The binder covers a largely helical surface of its target, a DUF721 domain-containing protein from a Deltaproteobacteria bacterium. Isoleucine, methionine, valine and tryptophan make much of this surface oily, with polar groups alongside. The binder, a 92-residue minibinder, meets it with helices 1 and 4.

Target sequence: MTKKRYNISSVKPAYSIISEVMGSSPWIKDGMTLGAILNNWELIAGDNHKSLKPVELKNGKLLIQVPDSVWLNDVQYYKEDLRTKINQFLGSEIVKELKFYIK

Starting binder: MEELSKEDKEFLKFIKKKFKKLVKSLDKLKKGKSDPKAYGIAIFAIAVAIKEILSPGDKGDKSEKFKKYVQEALIAIKQLVQFLIAFFKKNQ

Backbone model:
């Protein structure tokens, strides 16, 4: 698993000094990425932001809590659009898979 | 930019050092070895120091480069807080 190559035109992180320090551990880097998603979740998820709750990012897999089985079924239809929006916000394809679970 | 005064450079080095120390402490948290209050205290101390520098009542004379680095630190703190909240809700 080699490191991901950033697209220079769309992926440049803005936080070079502190981000380098916080990115020195893969676990902390994933955590900081989750924090960025959470801080901007309403913008990313729109009307669904109150019902979908990101809880963990690990090795490209973003775990999202949903309220019930109706939501679990519904998210399957738009999860790729949601993943794309998350990665557009992040500026690179960091999230490779969304995993959903009921509380 | 003639840029960063000696005092401003030293403050940024201080902040960077605090973040490096925080990274080491966070690795212990992953292993379940540390009290979450200790991380809250450390994060709060960094936030207070930065807010004192950026306070509307301060000199306001800091270079744009210095202000940018301080803003990066504030964003990182906000991200870390959300990360820790999610971590503790999931892992108790």
């Amino acid at each position: 698993m080699t490191k991901k190559r950033y697209n220079i035109s769309s992926v440049k992180p803005a936080y070079s000094i502190i981000s380098e320090v916080m990115g020195s551990s893969p676990w902390i880097k994933d955590g900081m990425t989750l924090g960025a998603i959470l801080n901007n979740w309403e913008l990313i998820a729109g009307d669904n932001h109150k019902s979908l709750k990101p809880v963990e990012l690990k090795n490209g897999k973003l775990l999202i809590q949903v309220p019930d089985s109706v939501w679990l079924n519904d998210v399957q239809y738009y999860k790729e659009d949601l993943r794309t929006k998350i990665n557009q916000f992040l500026g690179s394809e960091i999230v490779k898979e969304l995993k959903f679970y009921i509380k | 930019m003639e840029e960063l005064s000696k005092e401003d450079k030293e403050f940024l080095k201080f902040i960077k050092k605090k973040f490096k120390k925080l990274v080491k402490s966070l690795d212990k948290l992953k292993k379940g070895k540390s009290d979450p209050k200790a991380y809250g205290i450390a994060i709060f101390a960094i936030a207070v120091a930065i807010k004192e520098i950026l306070s509307p009542g301060d000199k306001g004379d800091k270079s744009e480069k210095f202000k940018k680095y301080v803003q990066e630190a504030l964003i990182a703190i906000k991200q870390l807080v959300q990360f820790l909240i999610a971590f503790f809700k999931k892992n108790q």

All structures and binding outcomes here are computed, not measured. Mutations are always in the binder, and target residues are identified as such. Each mutant is built on and compared with the reference, the best design so far.

Q: What does F19L+K78H do? F19, on helix 1, rests against target I18 and M22, while K78, on helix 4, has a backbone hydrogen bond with target N39.

A: The mutant is predicted to bind much more weakly, and no reliable pose emerges. Leucine may cover the oily patch less fully than a ring does, but the two mutations cannot be judged separately.

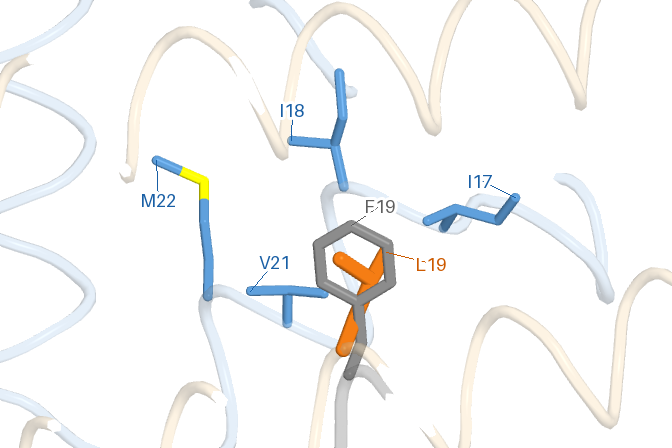
F19L is shown with the old side chain in gray, the new one in orange, and target I17, I18, V21 and M22 in blue. Each close-up shows one of several predicted models, with close polar atoms joined by dashes; a bond that most other predictions lack is treated as absent in the text.

Q: F83, on helix 4, lies against target W27 and G31. How does F83K fare?

A: It is far inferior by the score, and the binder cannot be placed with confidence. A flexible, charged lysine is probably a poor substitute for a flat ring beside tryptophan and glycine.

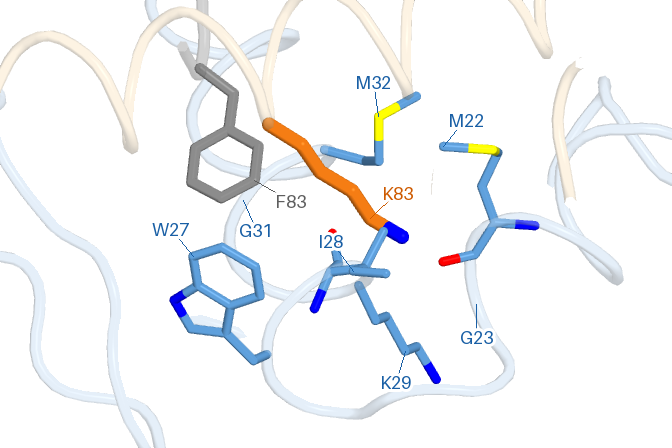
F83K is overlaid on the reference pose near target W27, I28, G31 and M32.

Q: What about D27Y+K30I on helix 1? Binder D27 only grazes target S25, W27 and I28, and K30 leans on target W27.

A: The pair is predicted to diminish binding sharply. With no dependable model of the complex, the cause is unclear, though both mutations trade a charge for a more hydrophobic group.

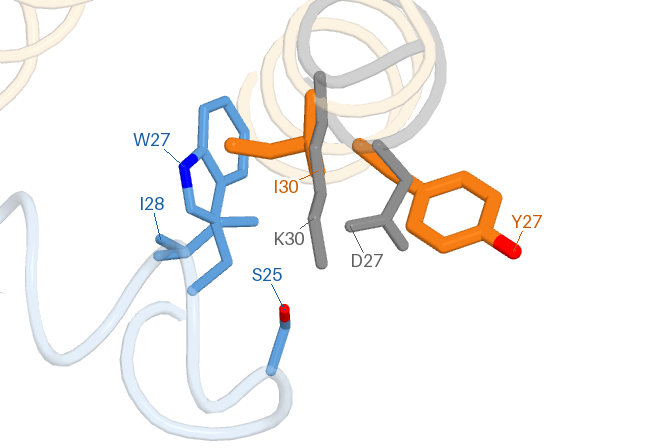
D27Y+K30I is laid onto the reference pose beside target S25, W27 and I28.

Q: I75, on helix 4, has no consistent contact with the target. What happens with I75Y?

A: Predicted binding is about the same, and the mutation is not kept. The tyrosine brushes target A36, N40 and F89, probably too lightly to bury useful surface.

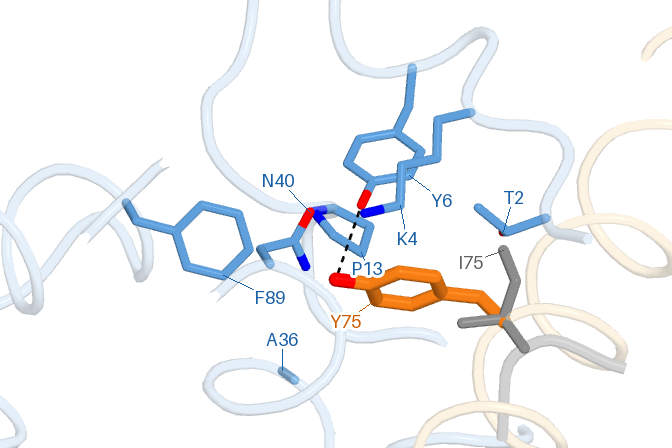
I75Y appears with target residues including A36, N40 and F89.

Q: How does F19Y+K78R compare, given that F19 meets target I18 and M22 and K78 has its backbone bond with target N39?

A: Much weaker binding is predicted, without a trustworthy pose. Tyrosine's hydroxyl may be costly to bury among oily side chains, although the arginine could also be responsible.

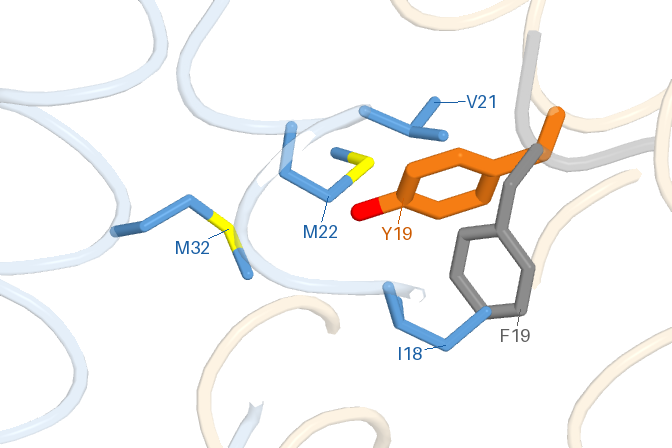
F19Y is superimposed on the reference pose among target I18, V21, M22 and M32.

Q: L29, on helix 1, and F83 both touch target W27, and F83 also covers target G31. What comes of L29I+F83Y?

A: By the score it is far inferior, and its placement is uncertain. Either isoleucine's different branching or tyrosine's hydroxyl could upset the fit around the tryptophan.

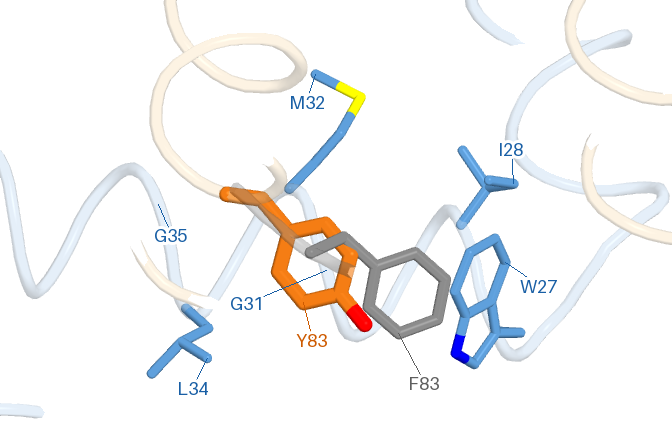
F83Y is drawn with target W27, G31, L34 and their neighbours.

Q: Q79, on helix 4, sits against target M32, G35 and A36. What is the effect of Q79L?

A: It is predicted to diminish binding greatly. Leucine still touches target M32 and A36, but not G35. Binder Q82 gains a hydrogen bond to target N39 but leaves target L38, K78 loses its backbone bond, and K16 leaves target V21. A purely hydrophobic side chain here seems to unsettle the wider fit.

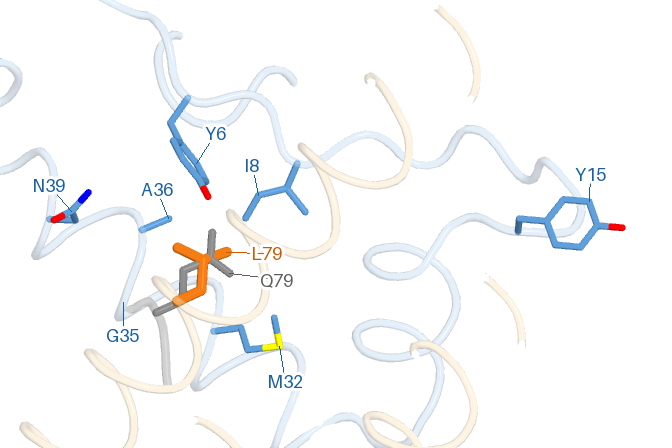
Q79L is seen with target Y15, M32, G35, A36 and N39.

Q: How does F83L do in place of the ring against target W27 and G31?

A: This mutant is predicted to bind far more weakly and yields no convincing pose. Since leucine is oily too, the site probably needs phenylalanine's size or flat shape as well as its hydrophobicity.

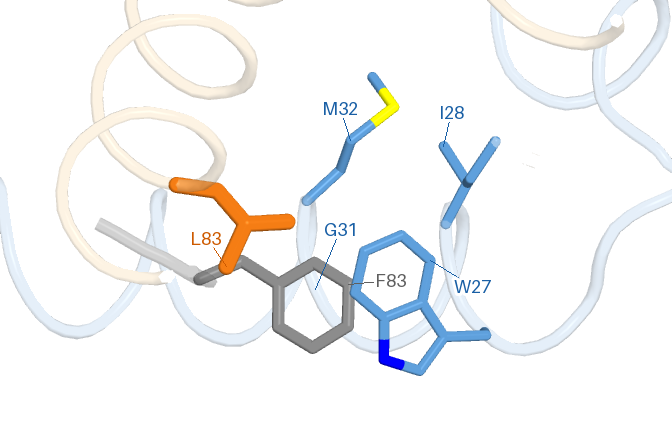
F83L is shown beside target W27, I28, G31 and M32.

Q: Y69, on helix 4, contacts target I17, and K78 has its backbone bond with target N39. What does Y69F+K78R do?

A: It is far inferior by the score, with no reliable contacts to inspect. K78R has now appeared in two poor mutants, which casts suspicion on it without isolating it.

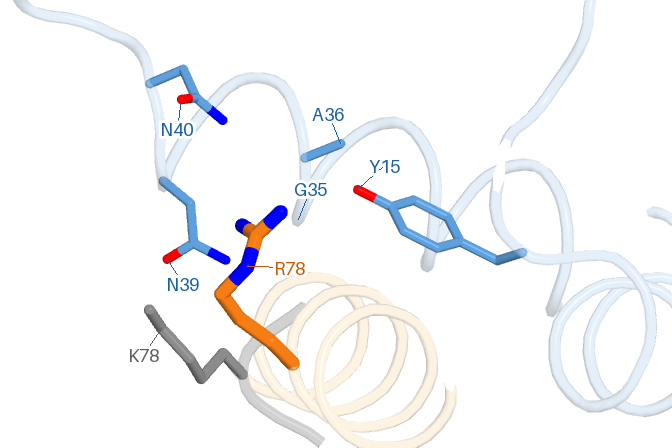
K78R is overlaid on the reference pose near target Y15, A36, N39 and N40.

Q: What follows from F19G, at the ring that meets target I18 and M22?

A: The mutation is predicted to diminish binding severely, leaving the pose unresolved. Glycine removes the whole side chain and tends to destabilize helices, so both packing and helix 1 itself may suffer.

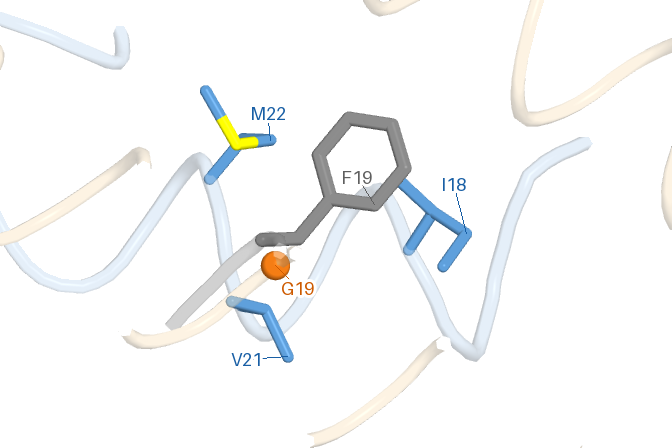
F19G is laid onto the reference pose by target I18, V21 and M22.

Q: On helix 4, E72 touches target Y15 and A73 touches target I18. How does E72R+A73V fare?

A: The prediction is for much weaker binding, and no clear pose is found. The reversed charge, crowding by valine, or both could be at fault.

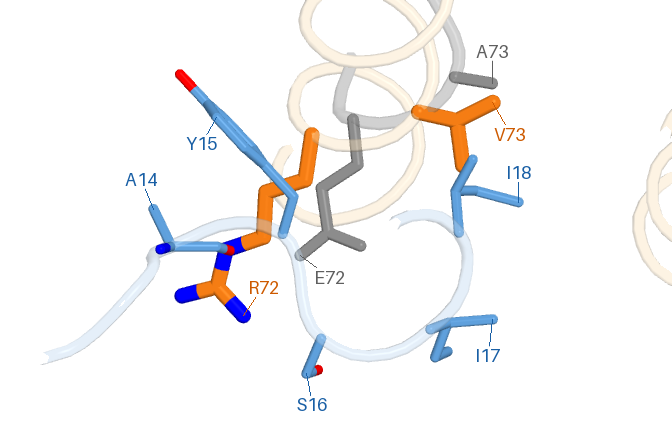
E72R+A73V is superimposed on the reference pose along target A14 through I18.

Q: What about L26I+E72D? L26, on helix 1, rests on target I28, and E72 on target Y15.

A: Though chemically conservative, the pair is far inferior by the score. Binder I26 still meets target I28 and Q82 gains contact with target N39, but D72 leaves target Y15 and only skims target I18. Aspartate may be too short for this position, though L26I may contribute.

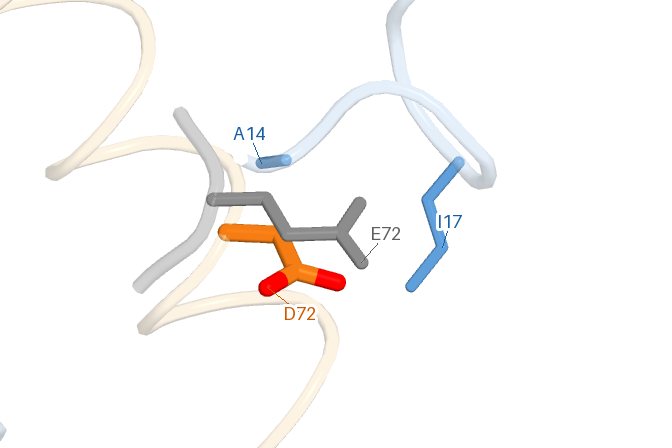
E72D is shown near target A14 and I17, with the old binder laid onto the new pose.

Q: What does Q79D do where glutamine lies against target M32, G35 and A36?

A: It is predicted to bind more tightly and becomes the reference. D79 stays against target G35 and A36 and forms hydrogen bonds to target Y15 and N39. New packing also appears between E72 and target A14, A76 and target Y15, and K78 and target N39. The short carboxylate probably suits these hydrogen-bond donors, which leucine cannot satisfy and the longer glutamine does not engage.

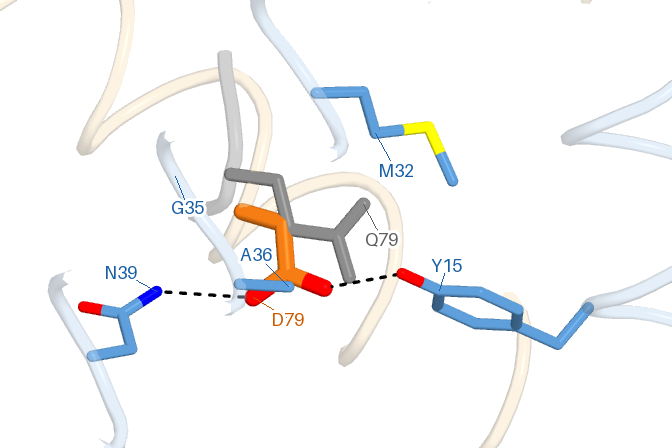
Q79D appears among target Y15, M32, G35, A36 and N39.

Q: With Q79D carried forward, how does G32Q+F83Y compare? Binder G32 is in a loop with no lasting target contact, and F83 covers target W27 and G31.

A: The pair is predicted to diminish binding strongly. Q32 makes no steady contact, while Y83 keeps the ring's partners and adds target L34. However, L29 loses target W27 and L80 loses target M22. The hydroxyl may shift the packing, or the loop may need glycine's flexibility.

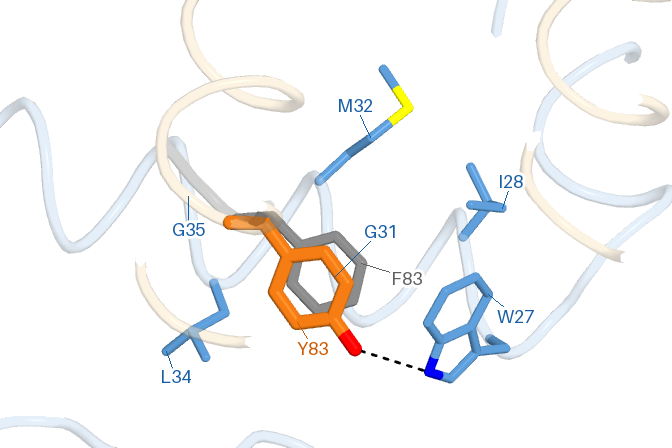
F83Y is pictured with target W27, G31, M32 and L34.

Q: E72 now lies against target K12, A14 and Y15, hydrogen bonding to the backbone of the last two, while K90, on helix 4, hardly reaches target E56. What does E72R+K90R do?

A: It is predicted to bind much more weakly. R90 contacts target V55 and forms a salt bridge with target E56, but R72 shifts to target K12 and P13 and lacks the backbone bonds. That loss plausibly outweighs the salt bridge.

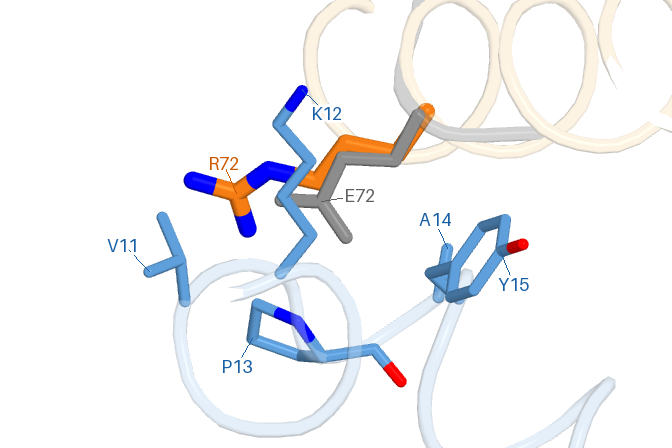
E72R is drawn alongside target V11 through Y15.

Q: On helix 4, K68 has no regular target contact and Y69 now rests on target P13 and A14. What comes of K68D+Y69F?

A: The mutant is superior by the score, so both mutations join Q79D in the reference. F69 keeps the same partners and D68 has none, so the contacts do not explain the gain. A less polar ring or a more negative surface might help, but neither is tested alone.

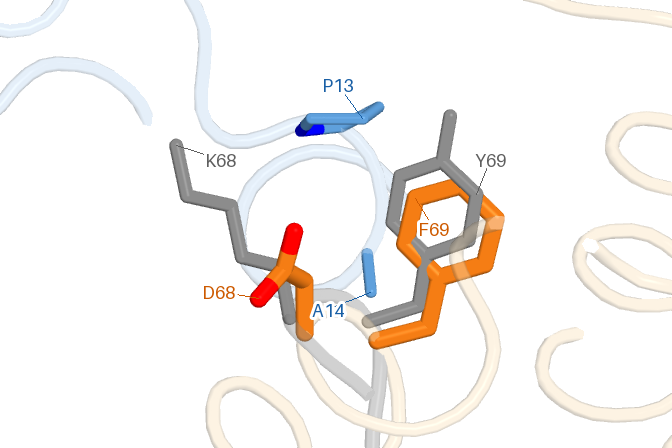
K68D+Y69F is shown with target P13 and A14.

Q: What does E72R do by itself, replacing the glutamate that touches target K12 and bonds to the backbone of target A14 and Y15?

A: It is predicted to diminish binding greatly. R72 retains only packing against target Y15, while L12 and F69 lose target P13 and D27 loses target S25. Glutamate likely accepts hydrogen bonds from exposed backbone NH groups at the start of the target helix, which arginine's side chain cannot do.

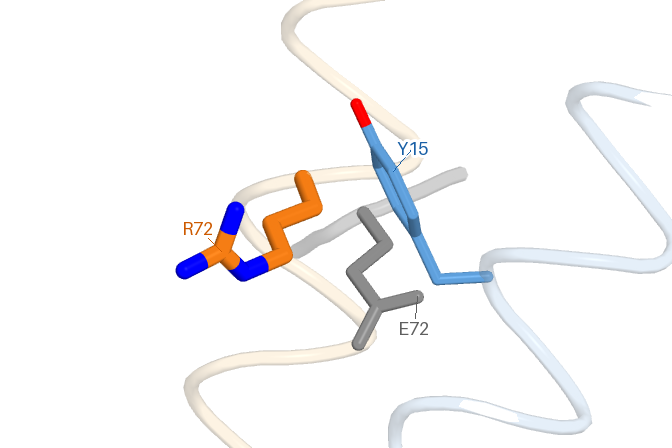
E72R is seen beside target Y15, with the old binder laid onto the new pose.

Q: How does F19L+A76K fare? F19 meets target I18 and M22, and A76, on helix 4, nestles against target Y15 and I18.

A: It is far inferior by the score. L19 exchanges target M22 for V21, and K76 exchanges target Y15 for M32. Binder V23 gains target V21, but L12, I15 and D27 lose target P13, I18 and S25, respectively. A long, charged lysine may pry at a close-fitting spot, and the smaller leucine may add to the damage.

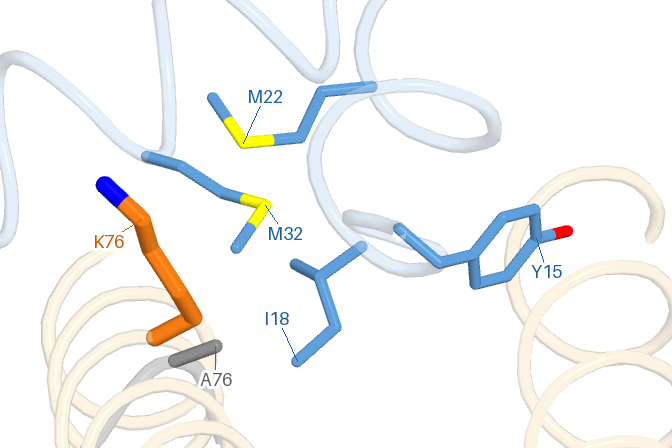
A76K appears among target Y15, I18, M22 and M32.

Q: What is the effect of F83Y alone, at the contact with target W27 and G31?

A: The mutant is predicted to bind far more weakly, with no credible pose. The only addition is a hydroxyl, which suggests that this site lacks the room or the polar partner to suit it. That could also account for the two earlier mutants containing F83Y.

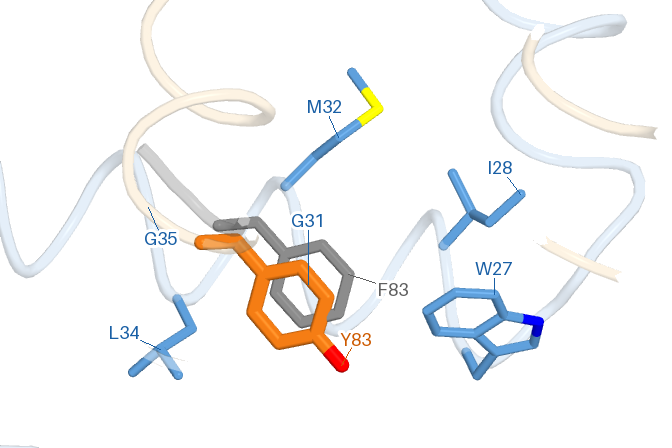
F83Y is shown against target W27, I28, G31, M32, L34 and G35.

The best design overall is K68D+Y69F+Q79D. It is predicted to bind much more tightly than the starting binder, and its interface is modelled with confidence.

Final binder: MEELSKEDKEFLKFIKKKFKKLVKSLDKLKKGKSDPKAYGIAIFAIAVAIKEILSPGDKGDKSEKFKDFVQEALIAIKDLVQFLIAFFKKNQ

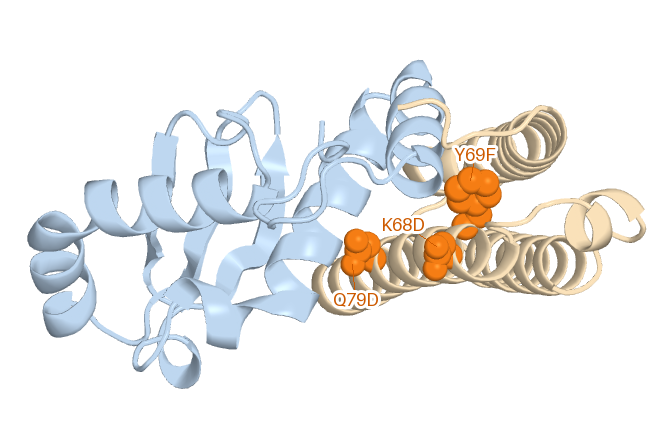
The whole final complex shows the target in pale blue, the binder in pale orange, and the side chains that differ from the start as orange spheres.

The predictions favor a hydrophobic core with precisely placed acidic groups beside it. On helix 1, F19 covers target I18 and M22, V23 and L26 meet target I28, and L29 and K30 flank target W27. On helix 4, L80 meets target M22 and M32, while F83 and F87 lie against target W27. Position 83 prefers phenylalanine to lysine, leucine and even tyrosine. Position 19 also appears to want its ring, although only glycine is tested there alone.

Among polar contacts, the predictions favor aspartate at binder position 79, bonding to target Y15 and N39, and glutamate at 72, reaching the backbone of target A14 and Y15. Binder D68 and F69 are favored as a pair. Keeping A73 and A76 small and leaving K78 alone seems prudent, though that evidence comes only from double mutants. The clearest things to avoid, by these predictions, are arginine at 72, leucine at 79, glycine at 19, and a smaller or more polar side chain at 83.